# Fitting a helical minibinder to a bacterial cytoskeletal protein

The site on this bacterial polymer-forming cytoskeletal protein posed a mixed chemical problem. Its loops presented aromatic and aliphatic side chains beside a lysine-bearing N-terminal segment, so a binder had to cover greasy surface while accommodating charges and backbone polar groups.

Target sequence: MPKKTVVGEFEGNKFVLENTWLSGAKLFHGGELVASNSEQFALDKNKAIMSAKVMIGEVERLVEVFAYAIFTVKLQIRIDGKKIAGDKL

Starting minibinder, 89 residues: SEEEELEEFLHKQVIKILKRMLKKTKDPKKKKLIRRVIKELEAMPYGAFAAGQPPKKAQKKKKRMSKKALEELVAELLEEELEEELEEQ

This is the structural model for those sequences.
């Protein structure tokens, strides 16, 4: 089953974003699933498809995933509004 | 690669959706636009993206819509259908 994977790191914390047709998008923090979205397309690159609040060190931070996926798959991870990994949308 | 396979799968799904839209669309101008978009998508090479090599012995020399322009047009068509469905509720 084909998938696209984006890996990011922020202050020693690893984030993995996986997108497949059947399961949609899944965001992992330290190996733990923290958000998912099963939509087949992402038509609005200005709207997060997933968000989660996670502890990084002693600080709670907002992790957001943005996508523009029609027939190419563009995925981006942001923490507190700043891109840490992924594609330019 | 798995990413290329995912994008090929999405490419086929977009074409499938556009063909369904074509069947229900009554406006001749919109039907003509949808047919052109389908034709452009079907002519796109799979697995050969912007970083790929151009074909040396291309047998089809047609004016081609850019990948970005085609992607934007497909997104507009899909958004219109979704907005129309939401307004009917």
């Amino acid at each position: 089953m084909p998938k696209k994977t984006v890996v990011g790191e922020f202050e020693g914390n690893k984030f993995v974003l996986e997108n497949t047709w059947l399961s949609g998008a899944k965001l992992f923090h330290g190996g733990e699933l923290v958000a998912s979205n099963s939509e087949q397309f992402a038509l609005d690159k200005n709207k997060a498809i997933m968000s989660a609040k996670v502890m990084i060190g002693e600080v709670e931070r907002l992790v957001e995933v943005f996508a523009y996926a029609i027939f190419t798959v563009k995925l981006q991870i942001r923490i507190d509004g700043k891109k840490i990994a992924g594609d330019k949308l | 690669s798995e990413e290329e396979e995912l994008e090929e799968f999405l490419h086929k799904q977009v074409i499938k959706i556009l063909k369904r839209m074509l069947k229900k669309t009554k406006d001749p101008k919109k039907k003509k636009l949808i047919r052109r978009v389908i034709k452009e998508l079907e002519a796109m090479p799979y697995g050969a993206f912007a970083a790929g090599q151009p074909p040396k012995k291309a047998q089809k020399k047609k004016k081609r819509m850019s990948k970005k322009a085609l992607e934007e047009l497909v997104a507009e068509l899909l958004e219109e259908e979704l907005e129309e469905e939401l307004e009917e509720q």

Each candidate was made from the best design so far, called the parent. All structures and binding effects described here were computed, and none was measured.

## 1. E79A

Our model suggested that E79A left recognition of the target about unchanged, so the parent stayed. Binder Glu79, in helix 3, had rested against target Leu43, which alanine only grazed. The glutamate's contact apparently contributed little.

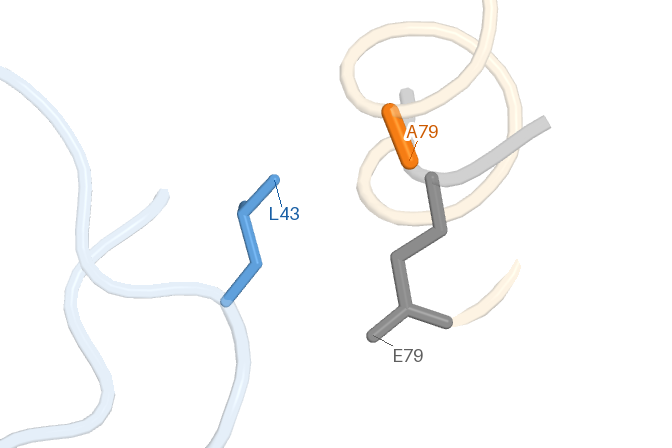
E79A beside target Leu43, with the old side chain gray, the new one orange and the target blue. In every panel, a dashed line is a polar contact in that particular model; the text follows the consensus of the predictions, so the two can differ.

## 2. L6Q

With L6Q, the binder was predicted to end up binding worse. Its Leu6, in helix 1, had nestled among target Pro2, Lys3, Thr20, Trp21 and Val73. The candidate could not be placed reliably, but a polar amide would plausibly suit this largely nonpolar niche poorly.

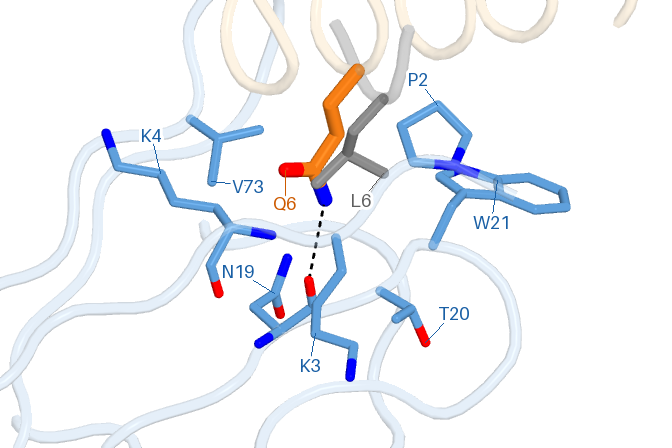
L6Q among target Pro2, Lys3, Thr20, Trp21 and Val73.

## 3. E71H

The E71H mutant was expected to bind less avidly than the parent. In helix 3, binder Glu71 had leaned on target Ile70 and Phe71 and hydrogen-bonded to Thr72. No trustworthy arrangement emerged for histidine, leaving the cause unresolved.

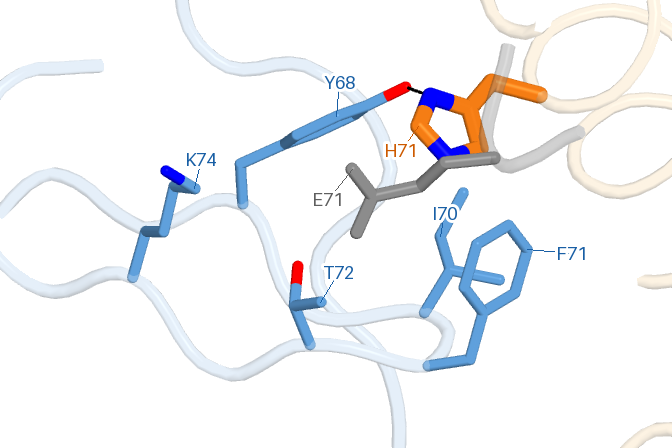
E71H near target Ile70, Phe71 and Thr72.

## 4. Q13M

The model indicated that Q13M made little difference to recognition, and it was not kept. Both glutamine and methionine at this helix 1 position lay against target Trp21, so the greasier side chain found no new partner.

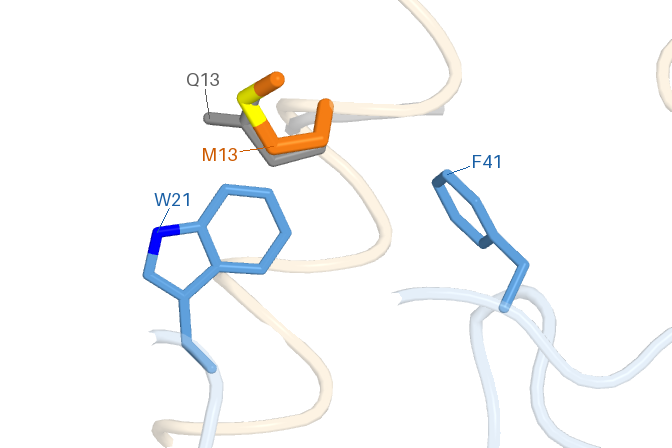
Q13M beside target Trp21 and Phe41.

## 5. L10M

As for L10M, predicted binding improved, and this candidate became the parent. Binder Leu10, in helix 1, had touched only target Trp21, whereas methionine also reached Phe41, Ala69, Ile70, Phe71 and Val73. Its longer, flexible chain probably threaded between the hydrophobic loops more easily than branched leucine.

Nearby, binder Val14 gained contact with target Phe71. Hydrogen bonds shifted too: binder Glu7 switched from the backbone of target Val73 to Thr72, and binder Lys67 replaced Glu71 as a partner of that threonine.

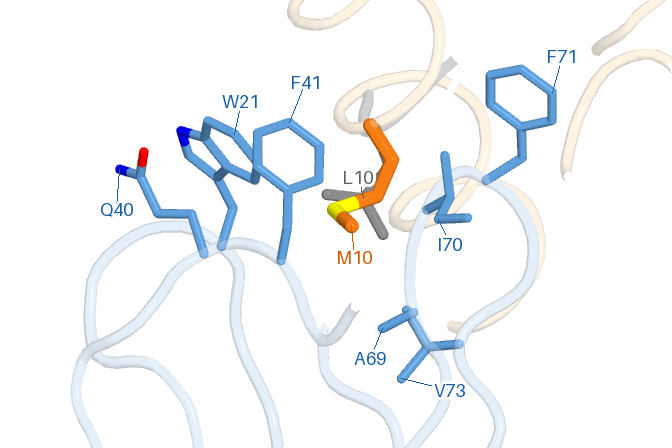
L10M among target Trp21, Phe41, Ala69, Ile70, Phe71 and Val73.

## 6. E3Q

The E3Q mutant was computed to hold the target less tightly than the parent. Binder Glu3, early in helix 1, had formed a salt bridge with target Lys4. Glutamine preserved the packing but removed the charge pairing, a likely reason for the decline. The hydrogen bond from binder Glu7 to target Thr72 also disappeared.

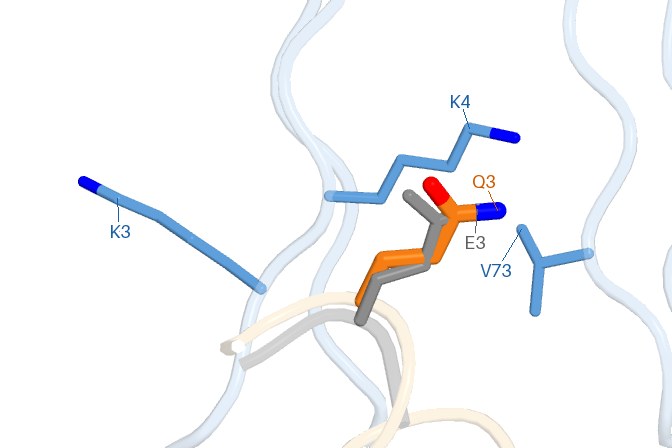
E3Q near target Lys3, Lys4 and Val73.

## 7. E2W and V14M

Our model suggested that E2W with V14M greatly hindered recognition. In the parent's helix 1, Glu2 had only brushed target Pro2 and Lys3, while binder Val14 sat against target Phe41 and Phe71. Either larger side chain might have caused crowding, but with simultaneous changes and no dependable structure, neither could be singled out.

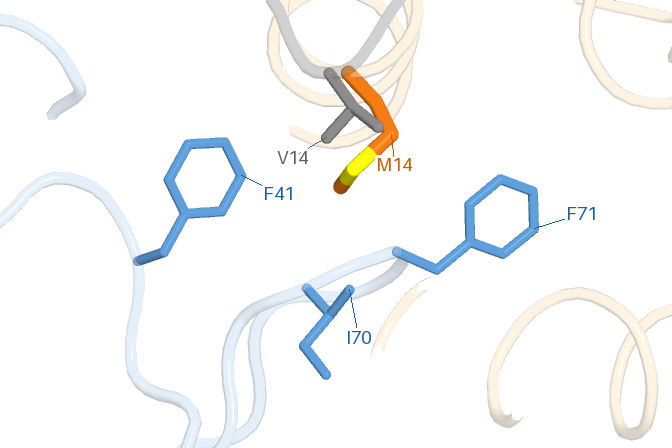
V14M beside target Phe41, Ile70 and Phe71.

## 8. E2F

With E2F alone, the binder came out worse in predicted binding. Its Glu2 had made only glancing contact with target Pro2 and Lys3, and the candidate's placement was too uncertain to explain the loss. An aromatic ring may simply have suited this helix tip poorly.

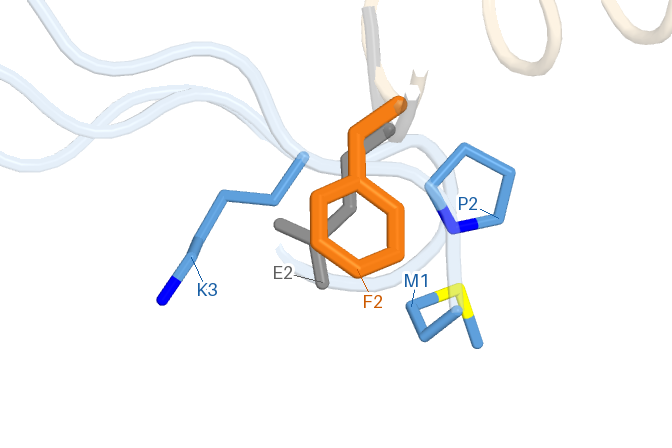
E2F near target Met1, Pro2 and Lys3.

## 9. E2P

The E2P mutant was expected to bind more avidly than the parent and was carried forward. Where glutamate had skimmed the surface, the binder's new proline packed against target Lys3 and made a backbone-to-backbone hydrogen bond with it. Binder Glu3 gained a similar bond to that lysine, and binder Leu6 gained packing against it. Proline is well tolerated at the start of a helix, and its rigidity may have held the main chain ready for this pairing.

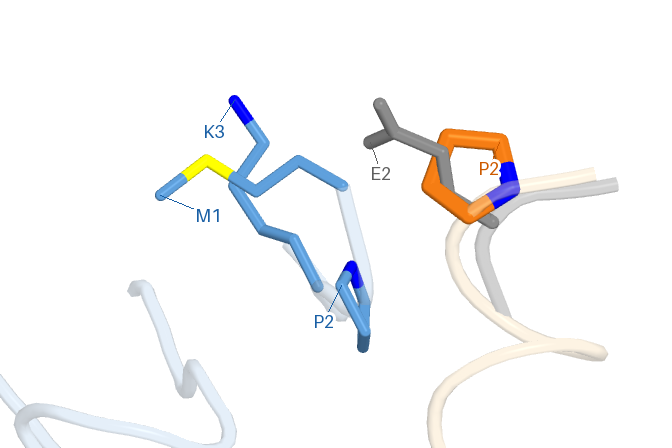
E2P near target Met1, Pro2 and Lys3.

## 10. L6P

In the model, L6P severely impaired recognition. Proline kept binder Leu6's contacts with target Pro2 and Trp21 but lost Lys3 and Val73. The backbone pairing with target Lys3 vanished, as did binder Glu3's packing against target Lys4. A new backbone hydrogen bond to target Trp21 and contact between binder Phe49 and target Phe71 did not compensate. This far into helix 1, proline probably distorted the backbone as well as removing hydrophobic bulk.

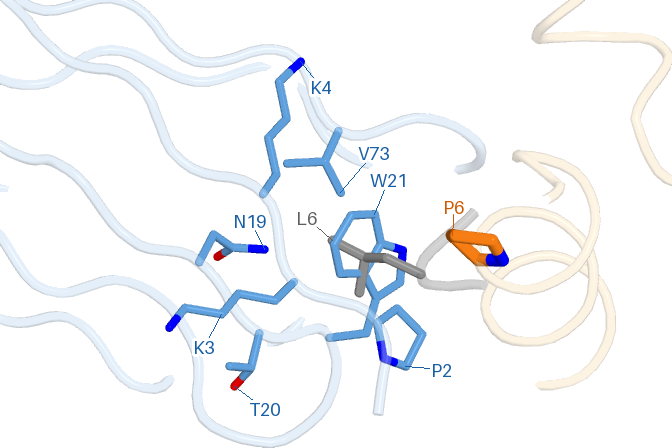
L6P among target Pro2, Lys3, Lys4, Trp21 and Val73.

## 11. M10L

As for the reversion M10L, modelled binding ended up worse. Leucine retained target Trp21, Phe41 and Ile70 but gave up Ala69, Phe71 and Val73, and binder Glu7 and Lys67 lost their hydrogen bonds to target Thr72. Gains elsewhere, including binder Met44 against target Phe71, apparently could not replace methionine's reach.

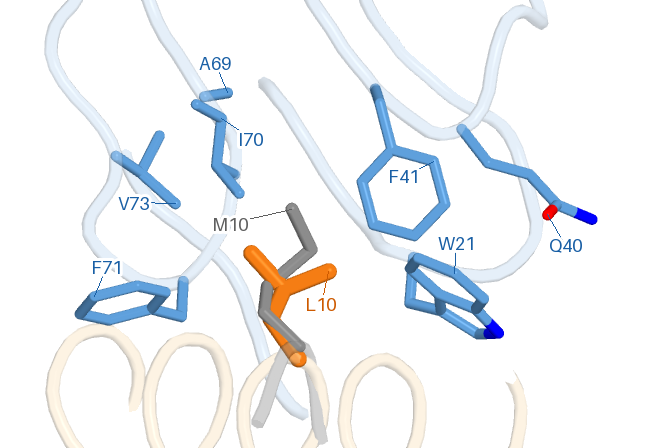
M10L among target Trp21, Phe41, Ala69, Ile70, Phe71 and Val73.

## 12. Q13N and E79K

The mutant carrying Q13N and E79K was predicted to bind far more avidly than the parent, and it took over that role. Binder Gln13 had lain against target Trp21 and Phe41; the shorter asparagine kept Trp21 and hydrogen-bonded to target Gln40. In helix 3, Lys79 contacted target Leu43 as glutamate had, and binder Glu71 gained packing against target Ile70.

The new hydrogen bond offered an attractive explanation, but the charge reversal could also have mattered. Neither substitution was tested alone, so the gain belonged to the pair.

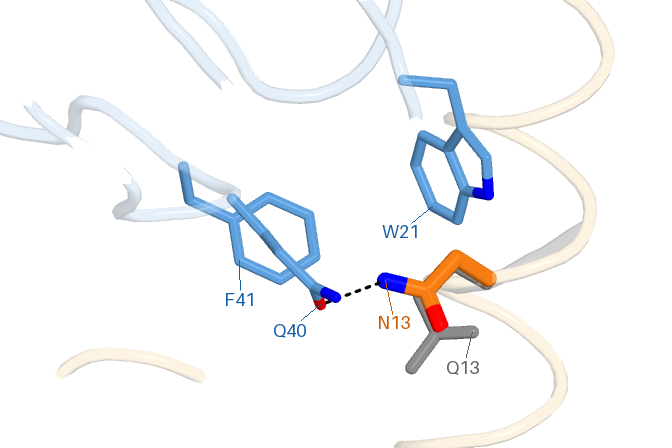
Q13N beside target Trp21, Gln40 and Phe41.

## 13. M10L

Our model suggested that M10L, repeated on this new parent, greatly weakened recognition. Leucine held only target Trp21 and Phe71, losing Phe41, Ala69, Ile70 and Val73. Binder Val14 shifted from target Phe71 to Ile70, and binder Glu7 again traded target Thr72 for the Val73 backbone. The improved interface still seemed to depend on methionine spanning the loops.

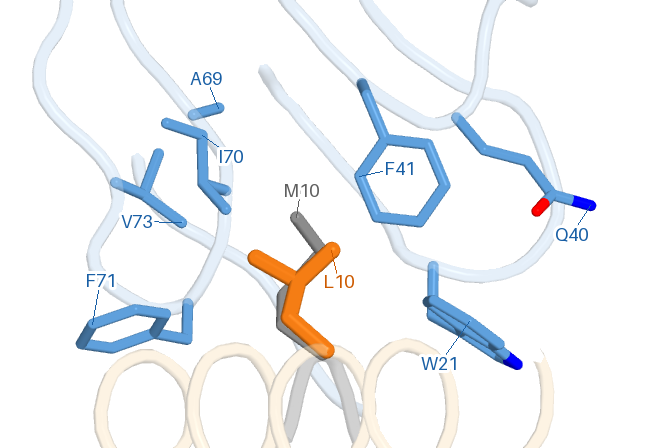
M10L with target Trp21, Gln40, Phe41, Ile70 and Phe71.

## 14. E3Q and A75Q

With E3Q and A75Q together, predicted binding was about as good as before, and neither was kept. Binder Gln3 lost the salt bridge to target Lys4 but retained its backbone bond to Lys3. In helix 3, Ala75 had scarcely reached target Leu43, Tyr68 and Ile70; glutamine hydrogen-bonded to the Leu43 backbone and packed against Ile70, which binder Glu71 released. These additions may have offset the lost charge pair, although E3Q alone had been tried only on an earlier parent.

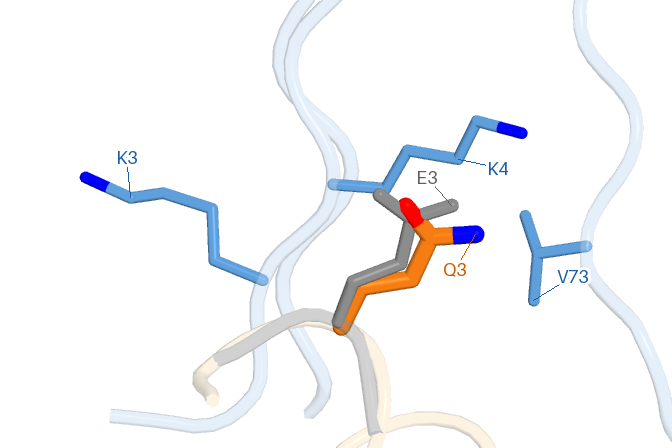
E3Q beside target Lys3, Lys4 and Val73.

## 15. M10V

The M10V mutant was expected to bind far less avidly than the parent. Of methionine's partners, valine reached only target Trp21 and Phe71. The binder's N-terminus also lost its backbone pairing with target Lys3, while binder Ala75 gained contact with target Ile70. A short, β-branched residue probably underfilled the hydrophobic patch and changed how helix 1 sat.

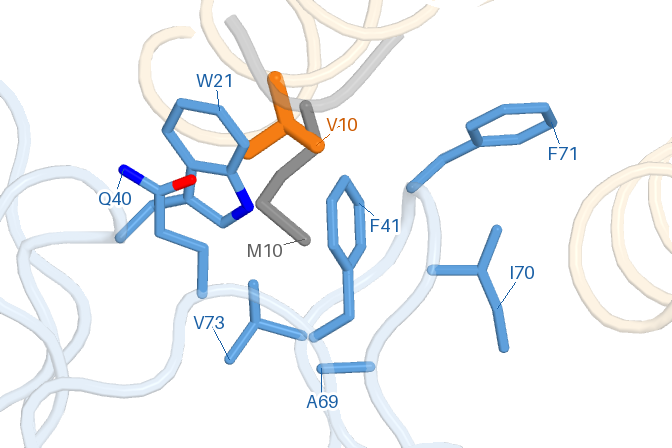
M10V among target Trp21, Phe41, Ala69, Ile70, Phe71 and Val73.

## 16. E7I

According to the model, E7I had little effect on recognition, so the parent remained. Like binder Glu7 in helix 1, isoleucine lay against target Phe71 and Thr72, but its side chain could not hydrogen-bond to the threonine. Binder Glu71 also lost contact with target Ile70. Either these interactions were worth little or nonpolar packing made up for them.

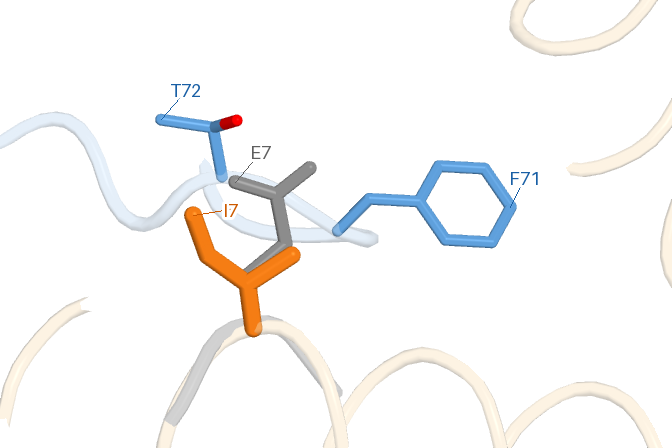
E7I beside target Phe71 and Thr72.

## What this target wants from a binder

The best design was candidate 12, which carried E2P, L10M, Q13N and E79K and was predicted to bind far better than the start, with a confidently modelled interface.

Final sequence: SPEEELEEFMHKNVIKILKRMLKKTKDPKKKKLIRRVIKELEAMPYGAFAAGQPPKKAQKKKKRMSKKALEELVAELLKEELEEELEEQ

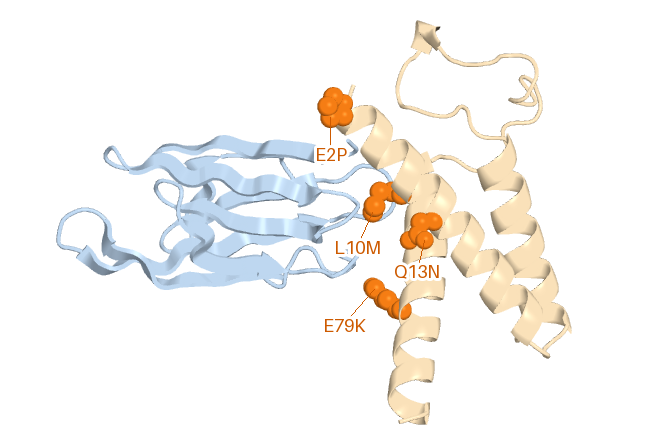
The final complex, with the target pale blue, the binder pale orange and side chains differing from the start as orange spheres.

The predictions favored a hydrophobic face on helix 1, centered on a long, flexible Met10 reaching target Trp21, Phe41 and the loop from Ala69 to Val73. Binder Leu6 linked this patch to the target's N-terminus. Binder Phe9, Val14, Ile17, Leu41, Val74 and Leu78 completed the nonpolar cover, though none was tested individually.

Around that core, they favored binder Pro2 for backbone pairing with target Lys3, an acidic residue at binder position 3 facing target Lys4, and the binder's Asn13 and Lys79 in combination. Binder position 7 tolerated isoleucine, and position 79 tolerated alanine in the starting design. The predictions argued against leucine or valine at binder position 10, glutamine or proline at 6, phenylalanine at 2, histidine at 71, and tryptophan at 2 combined with methionine at 14.